The target is a helix-turn-helix domain protein from unclassified Chloroflexota.

Target sequence: MPQSMASDTSSKAHTPPSLDLYTVAETAAILSVSQKSVFAWIKEGLLPAIRIGPGQKLIRVRRKDLEEFIARQQFPAPNSRPK

Starting minibinder: SEAREELLTQIRDMINLLERLRQNPERADSAEEAIRQLEKLRAAVEAGSESPRSILRKIMRLFDEMERRFPSRRYRFRFNYIRFLLRQSEARLQ

Computed backbone of the complex, before any changes:
């Protein structure tokens, strides 16, 4: 994903697209939860994730999907922690 | 500038969270006060009258006060995400 354009200002409502991807560890740190919780939400389909890299082994959470998850989770679901 | 746009976004996100918190009548006066403080900071950003680093410090102080004054299990992820974004801005502005 290319970095943002050379323009330093967005004086209009338009901003250049950007792609931010977070690891599971970063996502857990952002939300102040365990990585096990993040994996569980991904497995349950509550937090969308993508797979990248060779063999698609690397799990990433898109910034947009994390923001939408946060907007939906105004009250944490019961049993959000995996064992 | 990118710094100015980041600060404006953070101020907007904090105001949006405070608007949700003020739905509770017991919190309304305190939330409205915090919104007014953020609106003054937004004006300072737009006017360019104060450095981005100085404004960020004030935003972070107000955010700490928000967390203390408005404890919220319901909105904890929003608080945590805003804190993350503020720390990212702090690292960039040094």
């Amino acid at each position: 994903m290319p970095q943002s354009m050379a323009s330093d200002t967005s004086s209009k409502a338009h901003t250049p697209p950007s792609l931010d991807l977070y690891t599971v560890a970063e996502t857990a740190a952002i939300l102040s939860v365990s990585q096990k919780s993040v994996f569980a939400w991904i497995k349950e389909g509550l937090l969308p994730a993508i797979r990248i890299g060779p063999g698609q082994k690397l799990i990433r959470v898109r910034r947009k999907d994390l923001e939408e998850f946060i907007a939906r989770q105004q009250f944490p679901a019961p049993n959000s922690r995996p064992k | 500038s990118e710094a100015r746009e980041e600060l404006l976004t953070q101020i907007r996100d904090m105001i949006n969270l405070l608007e949700r918190l003020r739905q509770n009548p017991e919190r309304a006066d305190s939330a409205e006060e915090a919104i007014r403080q953020l609106e003054k900071l937004r004006a300072a950003v737009e006017a360019g009258s104060e450095s981005p680093r100085s404004i960020l410090r004030k935003i972070m102080r107000l955010f700490d006060e928000m967390e203390r004054r408005f404890p919220s299990r319901r909105y904890r992820f929003r608080f945590n995400y805003i804190r993350f974004l503020l720390r990212q801005s702090e690292a960039r502005l040094q």

All structures and effects on binding described here are computational predictions, not experimental measurements.

## Variant 1: Y81F and F84Y

Swapping the two aromatics on binder helix 4, Y81F and F84Y, ranks lower than the start. Binder Y81 lies against target I30, E67 and I70 and hydrogen-bonds to R63 and E67. Phenylalanine keeps the packing and extends it to Y22, R63 and L66, but lacks the hydroxyl for those bonds. At binder position 84, tyrosine keeps target I30 and loses Y22. The pose shifts, and binder F77 leaves target W41 and F69. The missing hydrogen bonds are a plausible cost, though either substitution could be responsible.

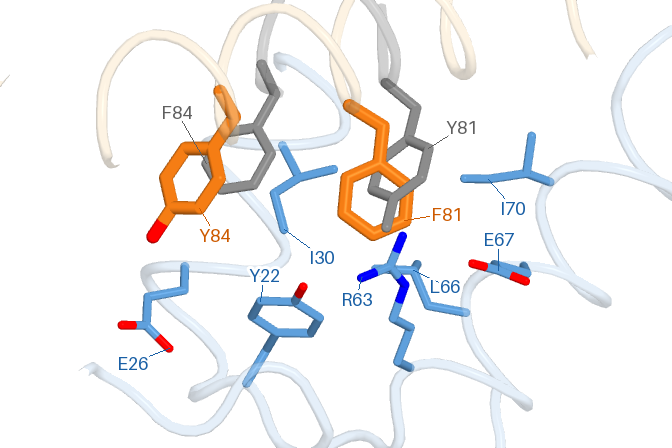
Y81F and F84Y near target Y22, I30, R63, E67 and I70, with old side chains gray, new ones orange and target residues blue. In every panel, a dashed line is a polar contact in that particular model; some don't hold up in repeat predictions, and the text doesn't count them.

## Variant 2: E2R, L17F and R78V

The calculation favors E2R, L17F and R78V, and this variant becomes the running best. On binder helix 1, L17 has no steady contact, whereas the larger F17 reaches target E67 and I70. On helix 4, V78 still packs against target I70 but gives up the arginine's hydrogen bond to the A71 backbone. Position 2 makes no lasting contact either way.

In the shifted pose, binder D13 forms a salt bridge with target R63, and binder R20 forms one with E67. Drawing helix 1 into the interface probably explains the gain, although no single substitution can be credited.

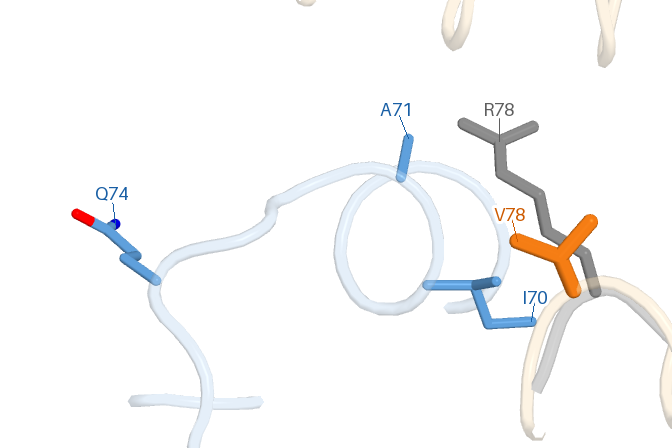
R78V beside target I70, A71 and Q74.

## Variant 3: R27N and R73L

With R27N and R73L, the modelled interaction gets much weaker. R27, on binder helix 2, hydrogen-bonds to the backbone of target I70 and A71 and rests against Q73. Arginine suits carbonyls near the end of a helix, and the shorter asparagine keeps none of these contacts. Binder R20 also loses a salt bridge to target E68. Since loop position 73 of the binder has no steady contact before or after, R27N is the likelier cause.

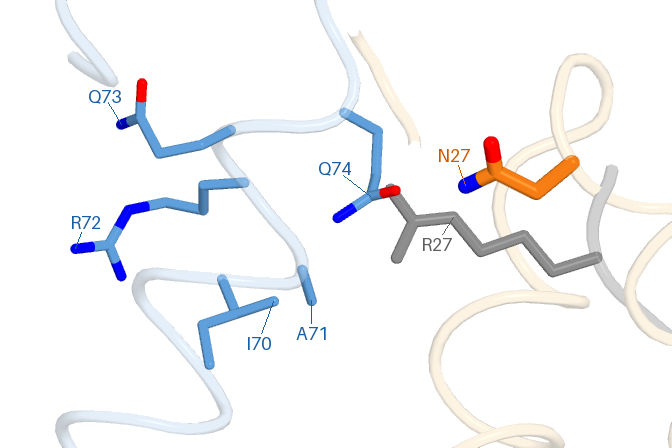
R27N next to the target stretch from I70 to Q74.

## Variant 4: R2E and L21F

R2E with L21F ranks about level with the running best, so neither is kept. Binder position 21, on helix 1, touches target A71 as either leucine or phenylalanine, and binder R20 now touches it too. Position 2 stays out of the interface, which suggests that its charge contributed little in variant 2.

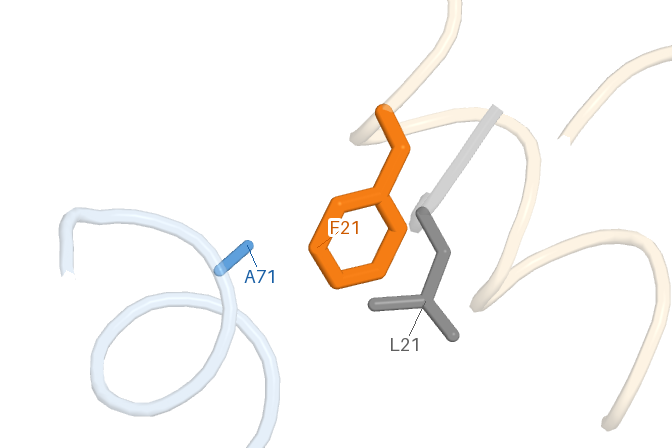
L21F beside target A71.

## Variant 5: F17M and F84Y

F17M and F84Y are strongly disfavored by the calculation. Both new side chains keep their partners: binder M17 meets target E67 and I70, and binder Y84 meets Y22 and I30. The pose moves, however. Binder R20 loses its salt bridge to target E67, binder R27 loses its bond to the A71 backbone, and binder L21 trades A71 for F75. These indirect losses may matter, but the substituted residues' own contacts do not explain the drop.

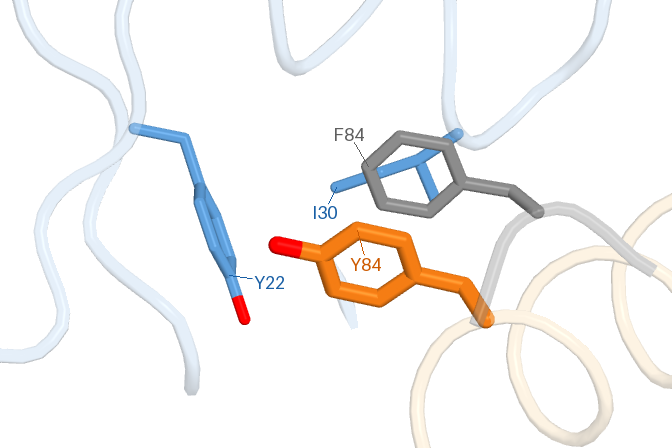
F84Y beside target Y22 and I30.

## Variant 6: R2K and N80F

The pair R2K and N80F ranks far lower, and no reliable complex is predicted. N80, on binder helix 4, packs against target L31 and hydrogen-bonds to its backbone. A phenyl ring cannot make that bond and needs more room. As R2K is a conservative change away from the interface, suspicion falls mainly on N80F.

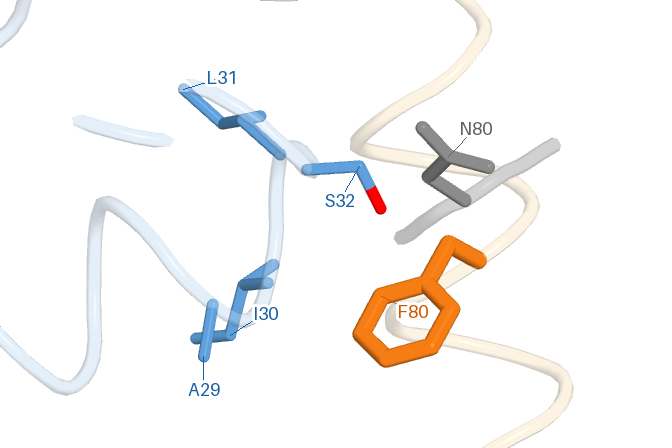
N80F, overlaid on the earlier pose, near target A29, I30, L31 and S32.

## Variant 7: D13S, R76I and F84S

Combining D13S, R76I and F84S makes the modelled interaction far weaker. Each substitution removes something. Binder S13 only grazes target R63, where aspartate formed a salt bridge. Binder I76 loses the arginine's contact with target P78, and binder S84 keeps I30 but not Y22. Binder F77 also parts from target F69. Serine presumably covers the Y22 and I30 surface poorly, though the losses cannot be separated.

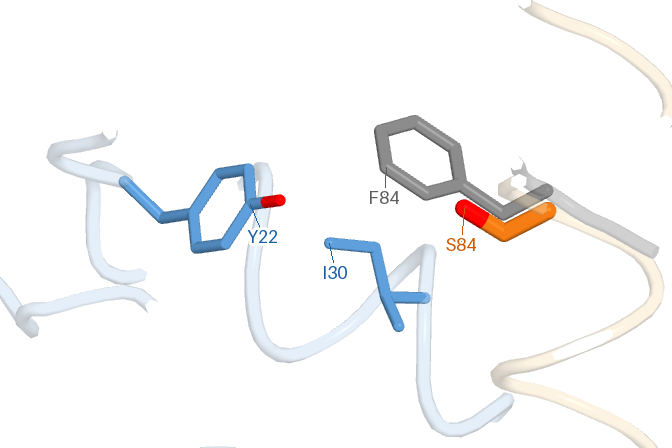
F84S with target Y22 and I30.

## Variant 8: R76M and F84L

R76M plus F84L falls far below the running best in the ranking. The binder can no longer be placed with confidence, so the new contacts are unknown. In the running best, binder R76 touches target P78, and binder F84 covers Y22 and I30. Leucine is hydrophobic too, so the flat aromatic shape may matter, but the loss of R76 could also be to blame.

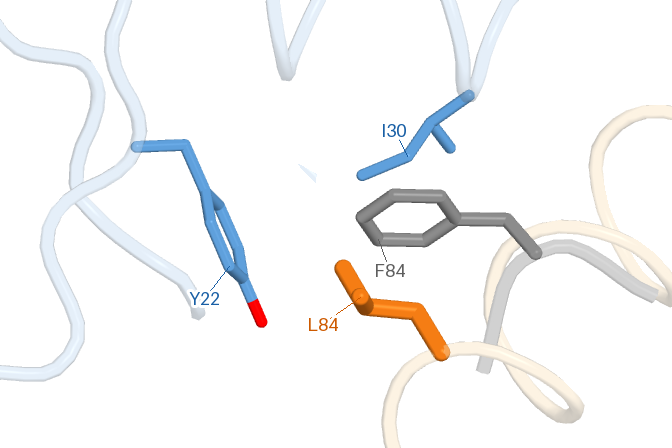
F84L near target Y22 and I30.

## Variant 9: E26D and L85K

The calculation heavily disfavors E26D with L85K and finds no dependable binding mode. Binder E26, on helix 2, has no steady target contact, and L85, on helix 4, only brushes target R63. Such sparse contacts do not account for the result. Lysine might be repelled by R63 or disturb the binder's own packing, but both ideas are guesses.

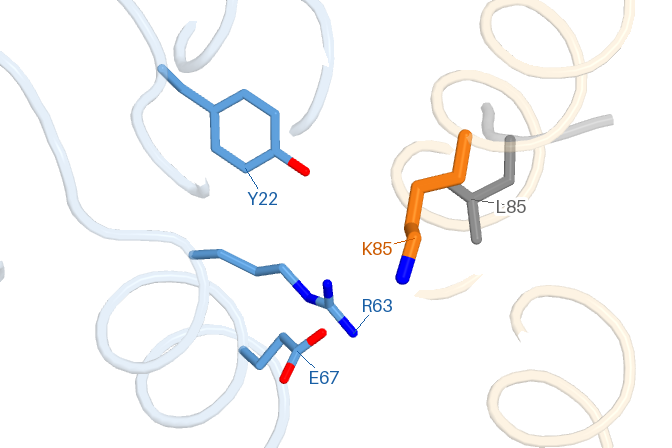
L85K near target Y22, R63 and E67.

## Variant 10: R2I, R27F and Y81M

R2I, R27F and Y81M together rank much lower, leaving the placement of the binder uncertain. Phenylalanine cannot replace binder R27's hydrogen bonds to the target backbone at I70 and A71. Methionine offers neither the ring nor the hydroxyl that binder Y81 presents to target I30, R63, E67 and I70. Either loss could plausibly do more harm than the change at the noncontacting position 2.

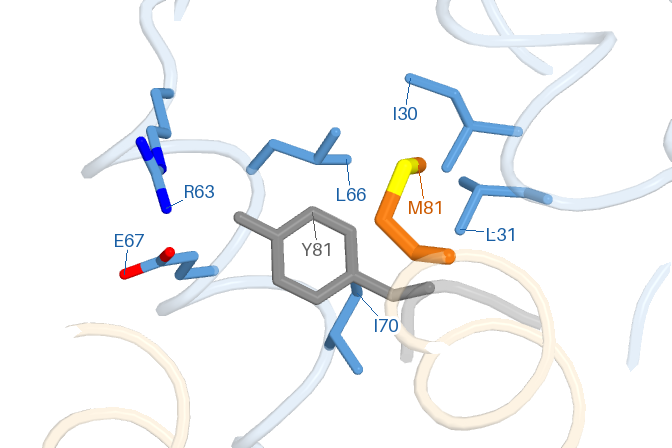
Y81M, placed on the earlier pose, among target I30, L31, R63, L66, E67 and I70.

## Variant 11: Y75F, Y81D and L85F

With Y75F, Y81D and L85F, the variant is sharply disfavored, and the prediction settles on no trustworthy pose. Binder Y75, in the loop before helix 4, only skims target Q73, as binder L85 does R63. Y81D is the stronger suspect, since it would put a short, negative side chain beside hydrophobic target I30 and I70 and the like-charged E67.

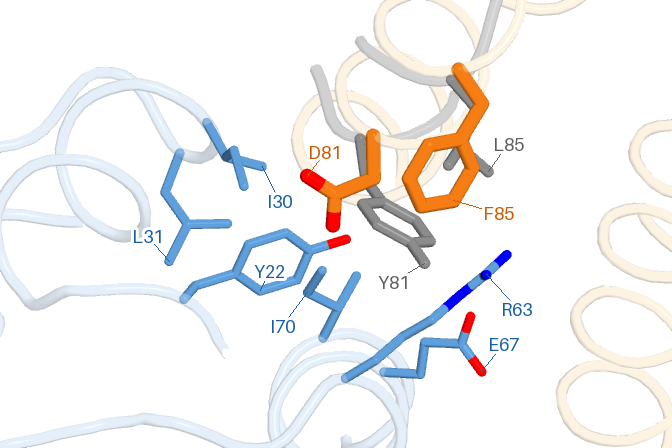
Y81D and L85F, superimposed on the earlier pose, near target Y22, I30, R63, E67 and I70.

## Variant 12: E26K and F77Y

The modelled interaction weakens greatly with E26K and F77Y. Binder F77, on helix 4, sits in a hydrophobic pocket formed by target L31, V33, W41, F69, I70 and P78. Tyrosine keeps L31, V33 and I70 and picks up Q73, but loses W41, F69 and P78. The pocket seems to accommodate the added hydroxyl poorly. Binder position 26 stays clear of the target, although an indirect effect remains possible.

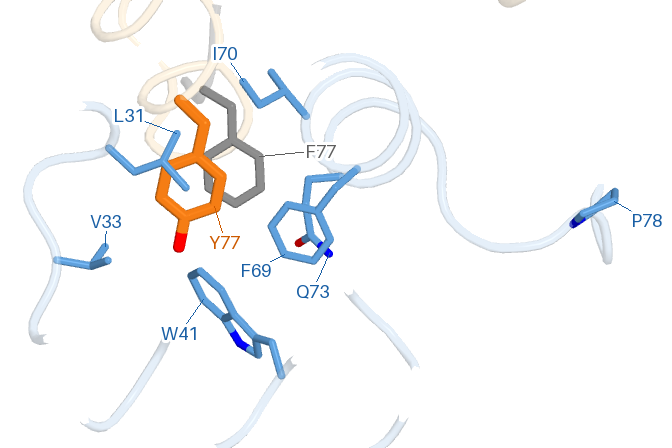
F77Y among target L31, V33, W41, F69, I70, Q73 and P78.

## Variant 13: F77K and F84Y

F77K paired with F84Y ranks far lower and yields no convincing complex. Lysine at binder position 77 would bring a charge into the nonpolar pocket around target L31, V33 and W41, where shedding water is costly. F84Y also appears in the lower-ranked variants 1 and 5, so it may contribute.

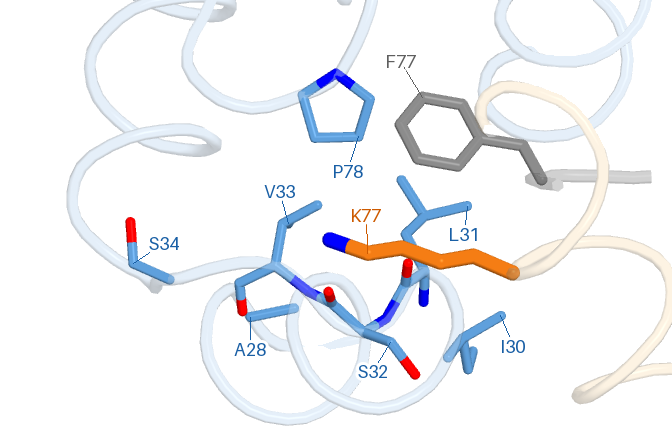
F77K, laid over the earlier pose, near target L31, S32, V33 and P78.

## Variant 14: V78M and Y81W

V78M and Y81W are disfavored by the calculation. Binder W81 adds packing against target Y22, R63 and L66 but loses the tyrosine's hydrogen bonds to R63 and E67. Binder M78 touches target F75 in place of I70. As the pose shifts, binder R20 loses its salt bridge to target E67, and binder D13 comes close to that same negative residue. As in variant 1, broader packing at position 81 apparently fails to offset the other changes.

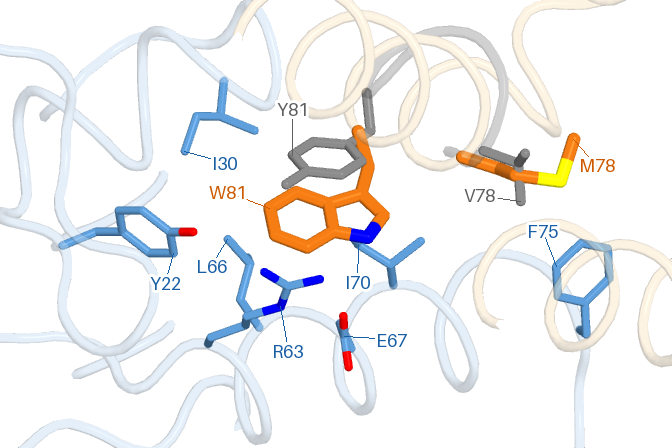
Y81W and V78M with target Y22, I30, R63, E67, I70 and F75.

## Variant 15: R20G and F77I

R20G with F77I drops far down the ranking, with no well-defined docking. Glycine removes binder R20's salt bridges to target E67 and E68 and may loosen helix 1. Isoleucine at binder position 77 is hydrophobic, but it is shorter and branched, and probably cannot fill the pocket toward target W41 and F69. Either could be enough.

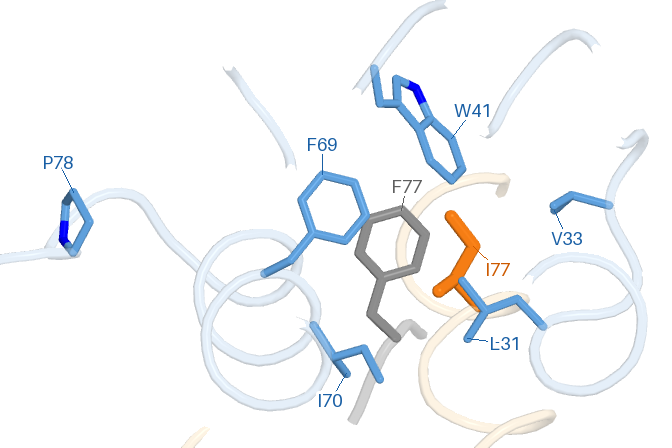
F77I with target L31, V33, W41, F69, I70 and P78.

## Variant 16: E26Q, Y75W and F77M

E26Q, Y75W and F77M give a weaker modelled interaction. Binder M77 touches only target L31 and Q73, leaving most of the pocket behind. Binder W75 just grazes target Q74, and Q26 makes no steady contact. In the altered pose, binder R74 meets target Q74, but binder V78 loses I70 and N80 loses its bond to the L31 backbone. A flexible chain appears to hold this pocket less well than a phenyl ring.

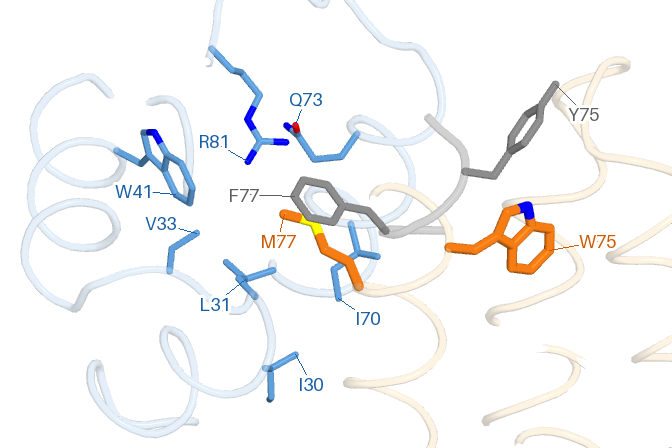
F77M and Y75W near target L31, V33, W41, I70 and Q73.

## Variant 17: D13F and S30A

D13F and S30A rank higher, and the variant becomes the running best. On binder helix 1, position 13 exchanges its salt bridge with target R63 for packing against E67. The pose shifts: binder F17 moves from target E67 and I70 to F75, binder R20 trades its E67 salt bridge for packing on F75, and binder R76 gains a backbone hydrogen bond to target Q74.

The new packing seems to outweigh the lost charge pairs. Binder position 30, on helix 2, makes no steady contact, but alanine could stabilize that helix, so D13F cannot take sole credit.

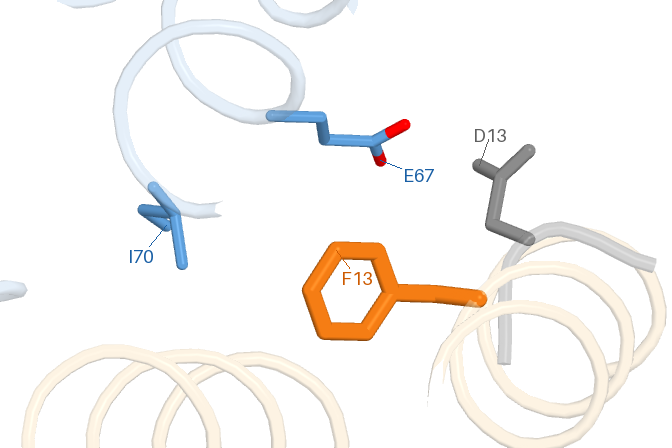
D13F beside target E67 and I70, with the old binder laid onto the new pose.

## What this target wants

The best design overall is variant 17, which carries E2R, D13F, L17F, S30A and R78V. It ranks far above the start, and its interface is predicted with confidence.

Final sequence: SRAREELLTQIRFMINFLERLRQNPERADAAEEAIRQLEKLRAAVEAGSESPRSILRKIMRLFDEMERRFPSRRYRFVFNYIRFLLRQSEARLQ

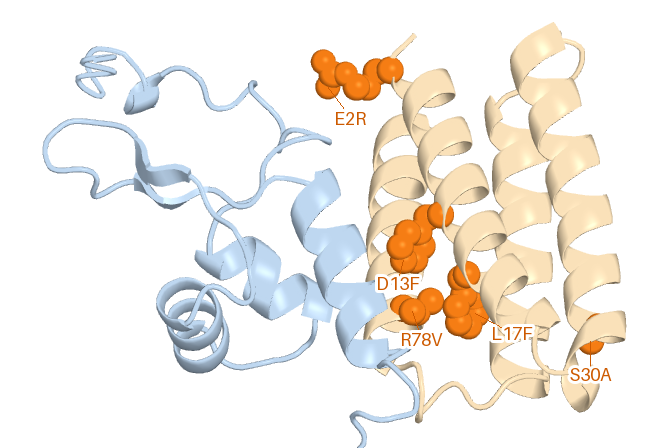
The whole final complex, with the target pale blue, the binder pale orange and side chains that differ from the start as orange spheres.

The predictions favor a core on binder helix 4. Position 77 suits phenylalanine, set against target L31, V33, W41 and I70. Position 81 suits tyrosine, which both packs on target I30, L66 and I70 and hydrogen-bonds to E67. Binder F84 covers target Y22 and I30, binder N80 bonds to the L31 backbone, and a compact valine at 78 fits against I70 and Q74.

Binder helix 1 is where the calculation rewards added aromatic surface, with F13 against target E67, and F17 joining R20 and L21 around target F75. The earlier salt bridges to target R63 and E67 appear replaceable. Binder R27 seems useful in the earlier pose but is not among the final contacts.

Avoid added polarity or a nonaromatic side chain at binder position 77, loss of the hydroxyl at 81, a bulky hydrophobe at 80, and replacement of F84. Every variant with such a change ranks lower, though each also carries other substitutions, so these preferences remain inferences.